The starting design was an antibody Fv that sat against a 2Fe-2S ferredoxin-type domain-containing protein from Gammaproteobacteria, using both its heavy chain (HC) and its light chain (LC).

Target sequence: MITLTFVQPDDSRREIQAPLGANLMEVAVANGVDGILADCGGNLVCGTCHVVVPEAFQALLPEQSEMERDMLECVPHPQPNTRLCCQITLQAAHDGLELRVPLAQR

Starting design: VH: EVKLEESGGGLVQPGGSMKLSCAASGFDSSILRFDWVRQSPEKGLEWVAEIKSKSRNYAIHYAESVKGRFTVSRDDSKSSVYLQMNSLRAEDTGIYYCSGQVSAYWGQGTLVTVSA VL: QVVLTQSPGIMSASPGEKVTITCSASSSDIEIYWFQQKPGTSPKLWIYSTSNLVSGVPARFRGSGSGTSYSLTISRMEAEDAATYYCQQRGESSVTFGGGTKLEIK

All structures and outcomes here came from computational prediction, not from laboratory measurement. Numbering runs sequentially along each chain, and residues without an HC or LC prefix belong to the target.

CDR-H1 and CDR-H3 lay across the target's Pro54 to Leu60 stretch and reached the segment around Ala92 to Asp95. CDR-H2 met the target's amino terminus, while the LC touched Leu60 and Gln91. Each mutant was built from, and compared with, the parent sequence, meaning the best design up to that point.

## Mutant 1: LC position 48

With LC p.Tyr48Phe in place, predicted binding was about the same as for the parent sequence, which was kept. This framework tyrosine had rested against Leu60 and hydrogen-bonded to its backbone. Phenylalanine, lacking the hydroxyl, kept only the packing, and elsewhere HC Asp28 no longer lay near the similarly charged Glu98. The hydrogen bond appeared dispensable.

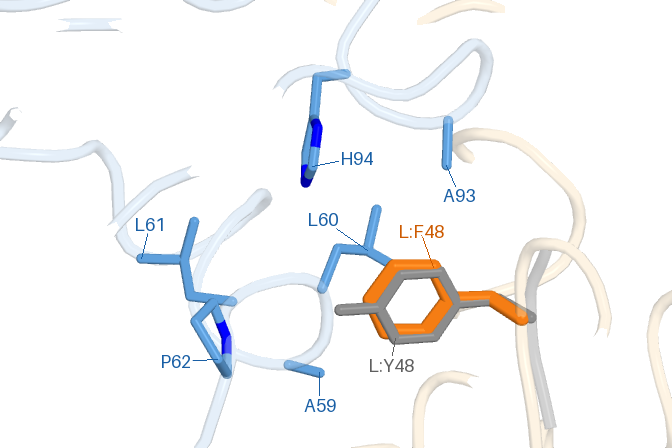
LC p.Tyr48Phe near Leu60, with the old side chain gray, the new one orange and target residues blue. The close-ups each come from a single predicted structure, whose polar contacts are dashed; some don't hold up in repeat predictions, and the text doesn't count them.

## Mutant 2: HC position 33

In the HC p.Arg33Tyr variant, predicted recognition of the target improved, and the swap was carried forward. The CDR-H1 arginine had hydrogen-bonded to the Ala92 backbone, whereas tyrosine made no lasting contact. Elsewhere, HC Phe27 settled against Ala56. The gain may have come from that packing, or from removing a charge that was costly to shield from water.

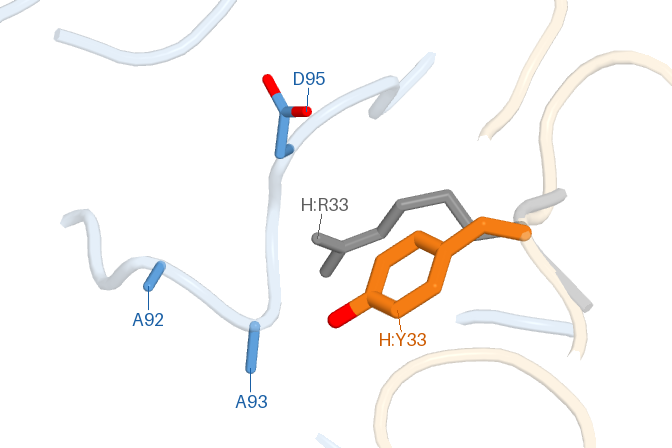
HC p.Arg33Tyr near Ala92, Ala93 and Asp95.

## Mutant 3: HC position 104

The binder bearing HC p.Ala104Val underperformed the parent sequence in the prediction and was dropped. Both residues lay against Leu60 from CDR-H3, but HC Gln101 lost its hydrogen bond to the Asp95 backbone. The branched side chain may have nudged the loop out of position.

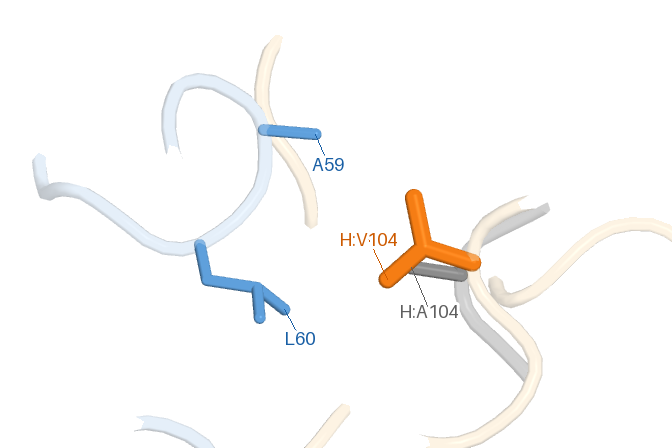
HC p.Ala104Val beside Ala59 and Leu60.

## Mutant 4: LC position 49

For mutant LC p.Ser49Arg, predicted target binding was greatly diminished, and the parent sequence stood. The CDR-L2 serine had sat against Gln91. The mutant could not be placed reliably on the target, so its contacts were unknown, although a long, charged side chain plausibly fitted poorly where serine had been.

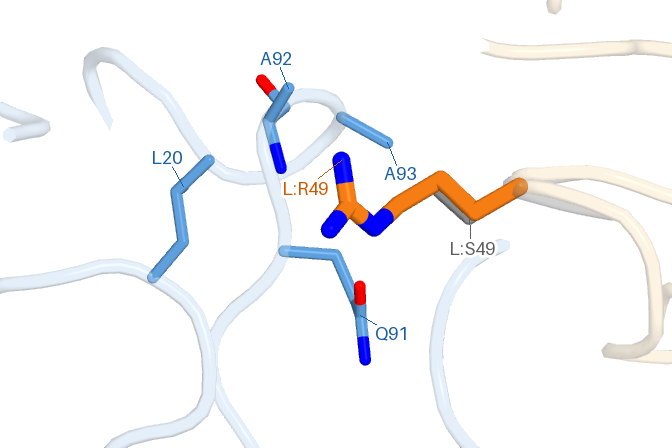
LC p.Ser49Arg, laid onto the parent's pose, near Leu20, Gln91, Ala92 and Ala93.

## Mutant 5: HC position 32

HC p.Leu32Ile sent predicted binding up, and this mutant became the parent sequence. In CDR-H1, leucine had touched Ala56 and Phe57, while isoleucine touched only Phe57. The contacts did not explain the gain, though branching nearer the backbone might have suited the loop's shape.

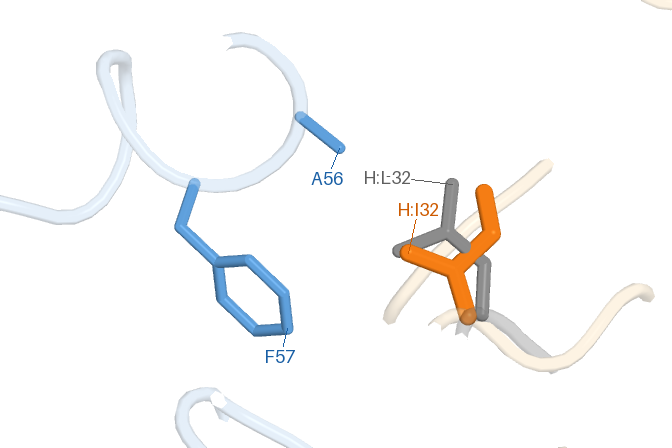
HC p.Leu32Ile beside Ala56 and Phe57.

## Mutant 6: HC positions 31 and 101

Put simply, HC p.Ile31Val together with HC p.Gln101Gly was predicted to make the binder hold the target far less tightly, and the pair was rejected. HC Ile31 in CDR-H1 had nestled against Pro54, Phe57 and Glu98. HC Gln101 in CDR-H3 had leaned on Phe57 and hydrogen-bonded to the backbones of Ala93 and Asp95. Both swaps removed material around Phe57, and no dependable binding arrangement emerged. This mutant alone could not apportion the loss.

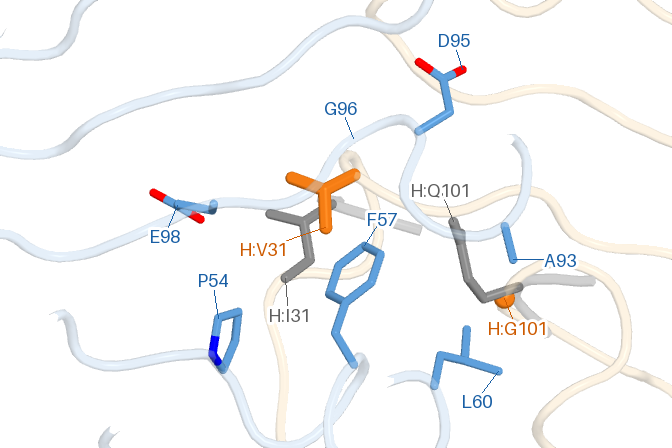
HC p.Ile31Val and HC p.Gln101Gly near Pro54, Phe57, Ala93, Asp95 and Glu98.

## Mutant 7: LC position 49

With LC p.Ser49Leu in place, modelled binding was far weaker than for the parent sequence, and serine stayed. Leucine reached Ala92 as well as Gln91, and LC Asn52 gained a hydrogen bond to Gln91, yet the added contacts did not rescue it. Since charged and nonpolar replacements had both fared badly, their shared bulk was the likelier cause.

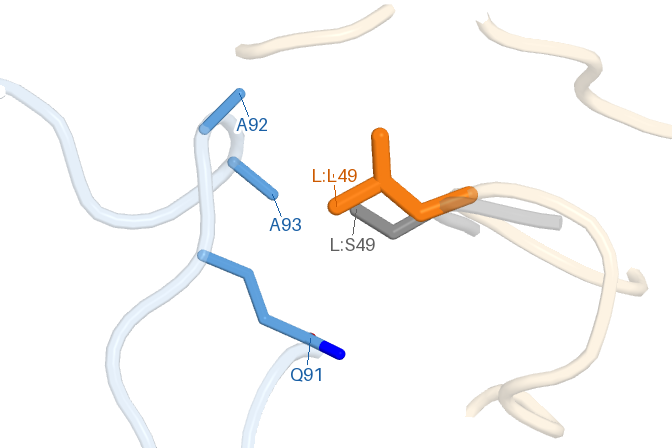
LC p.Ser49Leu beside Gln91, Ala92 and Ala93.

## Mutant 8: HC position 104

In the HC p.Ala104Asn variant, computed recognition was poorer than in the parent sequence, so alanine remained. Asparagine still lay against Leu60, and the contacts offered no explanation. Taken with valine, it suggested that this spot had little room for anything larger than a methyl group, polar or not.

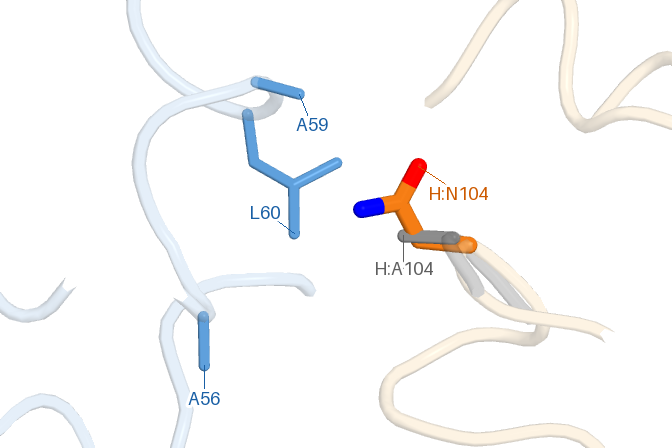
HC p.Ala104Asn near Ala56, Ala59 and Leu60.

## Mutant 9: HC position 31

The binder bearing HC p.Ile31Val alone was predicted to underperform the parent sequence and was set aside. One carbon shorter, valine kept Glu98 but no longer reached Pro54 or Phe57. HC Val2 also left Glu55, and HC Asp28 moved away from Glu98. Lost hydrophobic packing probably explained the decline. It was milder than in mutant 6, implying that HC p.Gln101Gly had added to the damage there.

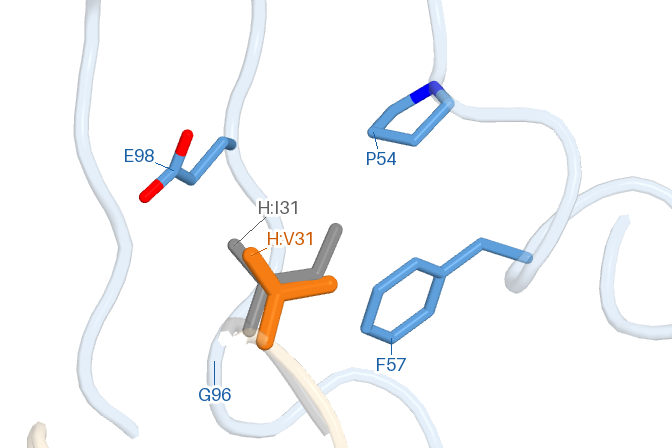
HC p.Ile31Val near Pro54, Phe57 and Glu98.

## Mutant 10: LC position 33

For mutant LC p.Tyr33Met, predicted target binding was diminished, and the swap was not kept. The CDR-L1 tyrosine had only grazed Ala92 and Ala93, and methionine made no persistent contact. So small a change hardly explained the result, but the rigid ring may have supported neighboring loops.

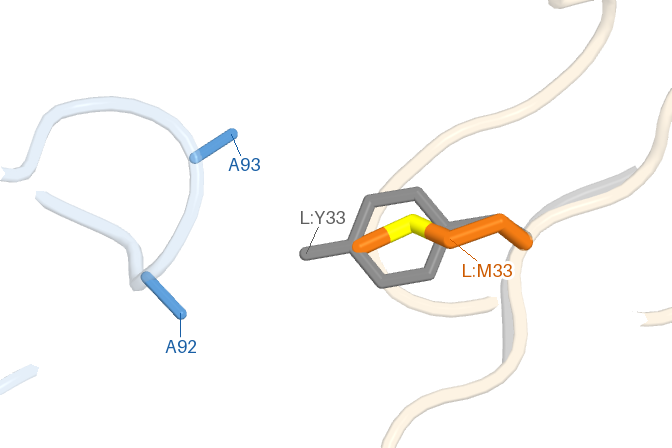
LC p.Tyr33Met near Ala92 and Ala93.

## Mutant 11: LC position 48

LC p.Tyr48Trp left predicted binding flat, and the parent sequence was retained. Tyrosine by now touched Ala93 as well as Leu60. Tryptophan gave up the Leu60 backbone hydrogen bond but extended the packing to Leu61 and His94. Meanwhile, LC Ser49 lost Gln91, and LC Ser55 lost its packing and backbone hydrogen bond with Ala59. Gains and losses seemed to cancel, and every aromatic ring tried here had served similarly.

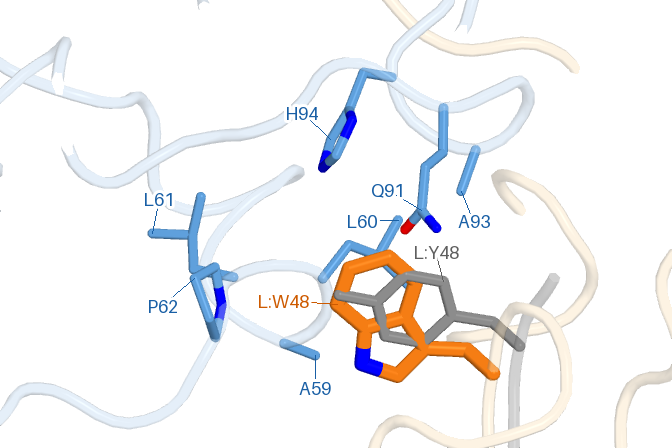
LC p.Tyr48Trp near Leu60, Leu61, Ala93 and His94.

## Mutant 12: LC position 54

Put simply, LC p.Val54Asp was expected to make the binder stick less tightly, and it was discarded. Both residues only brushed Ala59 from CDR-L2. LC Ser49 gained a hydrogen bond to Gln91, while LC Tyr48 lost Ala93. A carboxylate probably suited this spot poorly, since the methyl group of Ala59 offered it no polar partner.

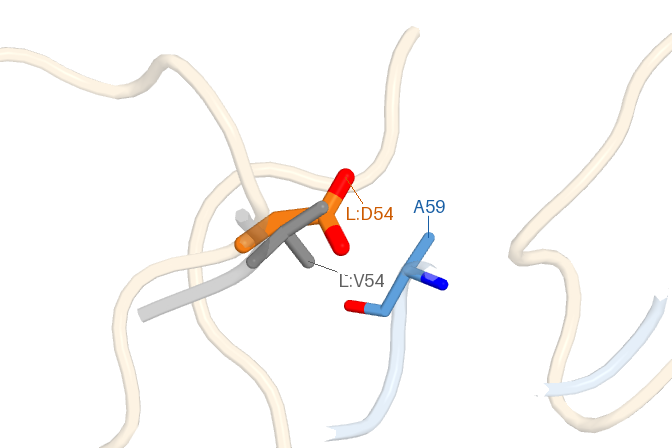
LC p.Val54Asp beside Ala59.

## Mutant 13: HC position 102 and LC position 55

With HC p.Val102Phe and LC p.Ser55Arg in place, predicted binding was stronger than for the parent sequence, and both were carried forward. In CDR-H3, valine had touched Leu60 and Ala93, whereas phenylalanine covered Ala92 and Ala93, small residues that could accommodate a flat ring. In CDR-L2, arginine kept serine's packing and backbone hydrogen bond with Ala59 and also reached Gln58. HC Tyr33 gained a hydrogen bond to Asp95, and LC Tyr48 lost Ala93. Neither swap could be credited separately.

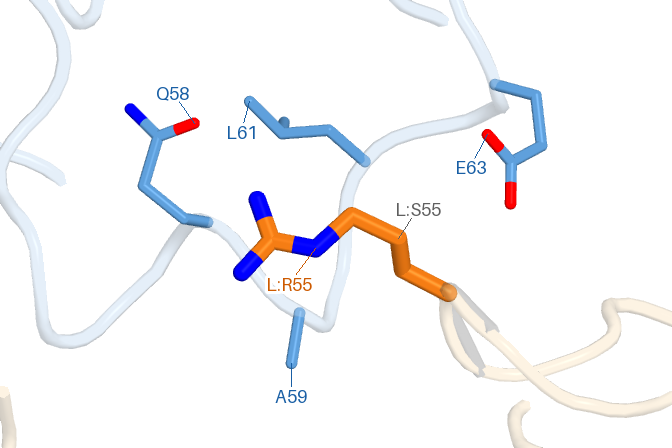
LC p.Ser55Arg near Gln58, Ala59 and Glu63.

## Mutant 14: HC position 56

In the HC p.Arg56Ser variant, modelled recognition was poorer than in the parent sequence, so arginine stayed. From CDR-H2, it had formed a salt bridge with Asp95 and a hydrogen bond to the Met1 backbone. Serine managed only a hydrogen bond to Asp95. A short, neutral side chain apparently could not replace arginine's charge and reach.

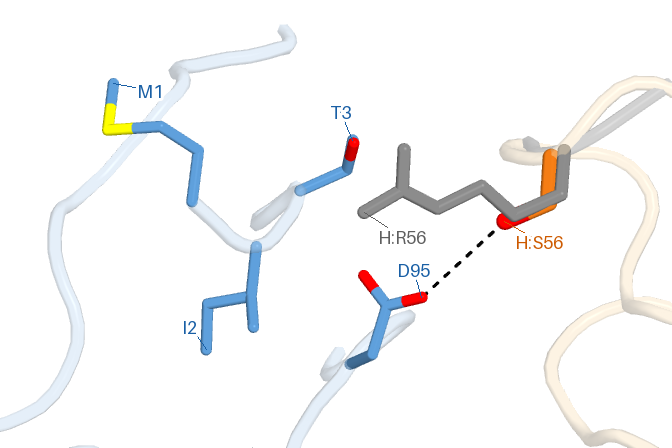
HC p.Arg56Ser near Met1, Thr3 and Asp95.

## Mutant 15: HC position 105

The binder bearing HC p.Tyr105His outperformed the parent sequence in the prediction and replaced it. The CDR-H3 tyrosine had hydrogen-bonded to the backbones of Glu55 and Ala56. Histidine kept the bond to Ala56 and the packing against it, but let go of Glu55. The contacts did not account for the gain, although the smaller ring may have fitted more easily against this helix.

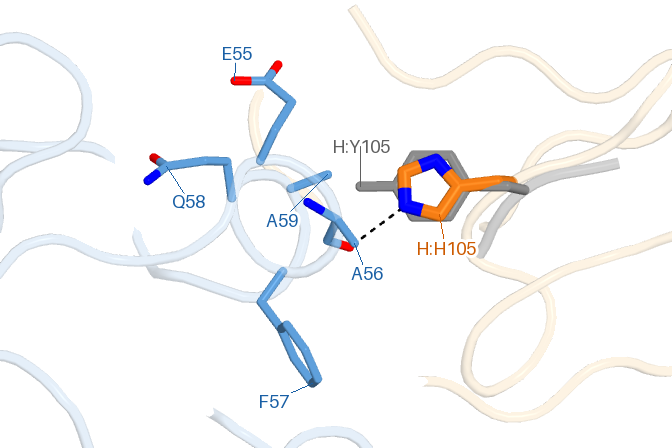
HC p.Tyr105His beside Glu55 and Ala56.

## Mutant 16: LC position 49

For mutant LC p.Ser49Arg, made on the updated parent sequence, predicted target binding was sharply diminished, and serine was kept. This time arginine could be placed, lying against Gln91 as serine had, but it gained no hydrogen bond or salt bridge. The result again suggested a need for a small side chain.

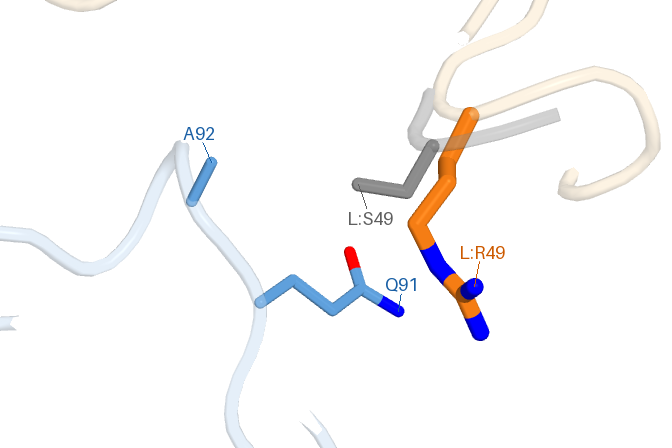
LC p.Ser49Arg beside Gln91 and Ala92.

## Mutant 17: HC position 33

HC p.Tyr33Met left computed binding level with the parent sequence, which stood. Tyrosine's hydrogen bond to Asp95 disappeared, and methionine found no regular partner. That bond therefore seemed to contribute little, and the gain in mutant 2 may have owed more to removing arginine than to adding tyrosine.

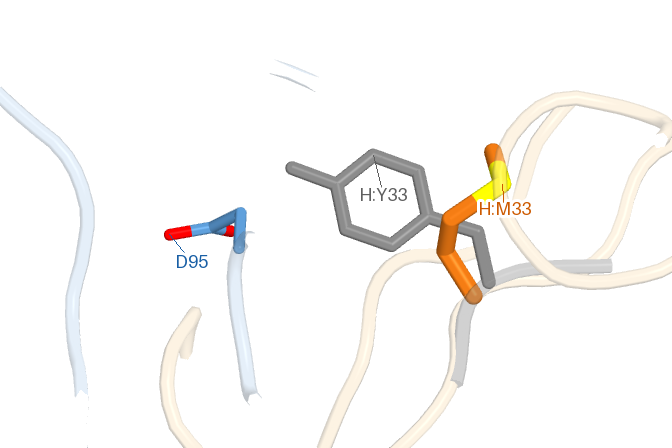
HC p.Tyr33Met near Asp95.

## Mutant 18: HC position 56 and LC position 55

Put simply, HC p.Arg56Lys with LC p.Arg55Ser was predicted to loosen the binder's hold, and neither swap was kept. Lysine preserved the Asp95 salt bridge and lay against that residue, but traded the Met1 backbone hydrogen bond for one to Thr3. LC Arg55 had by then hydrogen-bonded to Gln58 and stretched along Gln58, Ala59 and Glu63. Serine kept the Ala59 contacts and hydrogen-bonded to Glu63, but lost Gln58. Either swap, or both, could have caused the decline.

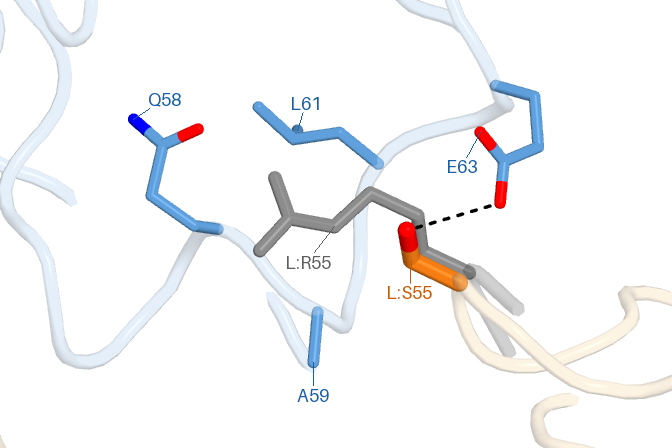
LC p.Arg55Ser near Gln58, Ala59 and Glu63.

## The resulting design

The best design was mutant 15, which carried HC p.Leu32Ile, HC p.Arg33Tyr, HC p.Val102Phe, HC p.Tyr105His and LC p.Ser55Arg. It was predicted to bind far better than the starting design, with a confidently modelled interface.

Final design: VH: EVKLEESGGGLVQPGGSMKLSCAASGFDSSIIYFDWVRQSPEKGLEWVAEIKSKSRNYAIHYAESVKGRFTVSRDDSKSSVYLQMNSLRAEDTGIYYCSGQFSAHWGQGTLVTVSA VL: QVVLTQSPGIMSASPGEKVTITCSASSSDIEIYWFQQKPGTSPKLWIYSTSNLVRGVPARFRGSGSGTSYSLTISRMEAEDAATYYCQQRGESSVTFGGGTKLEIK

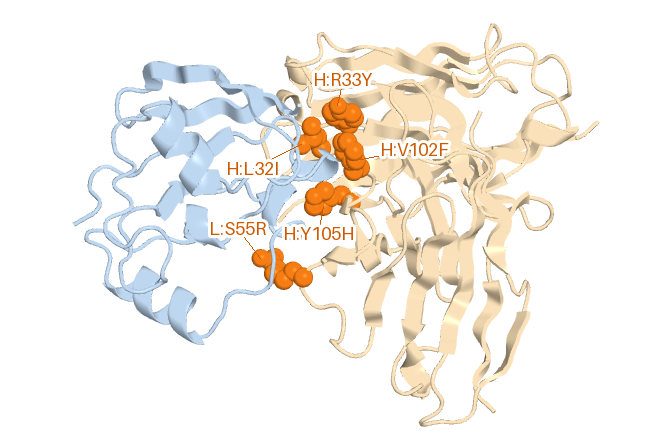
The whole final complex, with the target pale blue, the binder pale orange and side chains differing from the start as orange spheres.

## What the target wanted

The predictions favored close packing around Pro54 to Leu60. Phe57 was best served by isoleucine at HC 31 and HC 32, alongside HC Gln101, whose amide could also engage the backbone at Ala93 and Asp95. Histidine at HC 105 suited Ala56. Leu60 favored a small alanine at HC 104 and accepted each aromatic ring tried at LC 48.

Around Gln91 to Asp95, the predictions favored serine at LC 49, tyrosine at LC 33, an uncharged residue at HC 33, and arginine at HC 56 to span Asp95 and Met1. HC Phe102 over Ala92 and Ala93 and LC Arg55 along Gln58 and Ala59 were favored as a pair.

Above all, the predictions argued against bulk at LC 49 and against trimming HC 31 and HC 101 together. They also disfavored enlarging HC 104, shortening HC 31 or HC 56, and replacing LC Val54 with an acid. Throughout, the apparent fit of a side chain was a better guide to predicted binding than the number of contacts it made.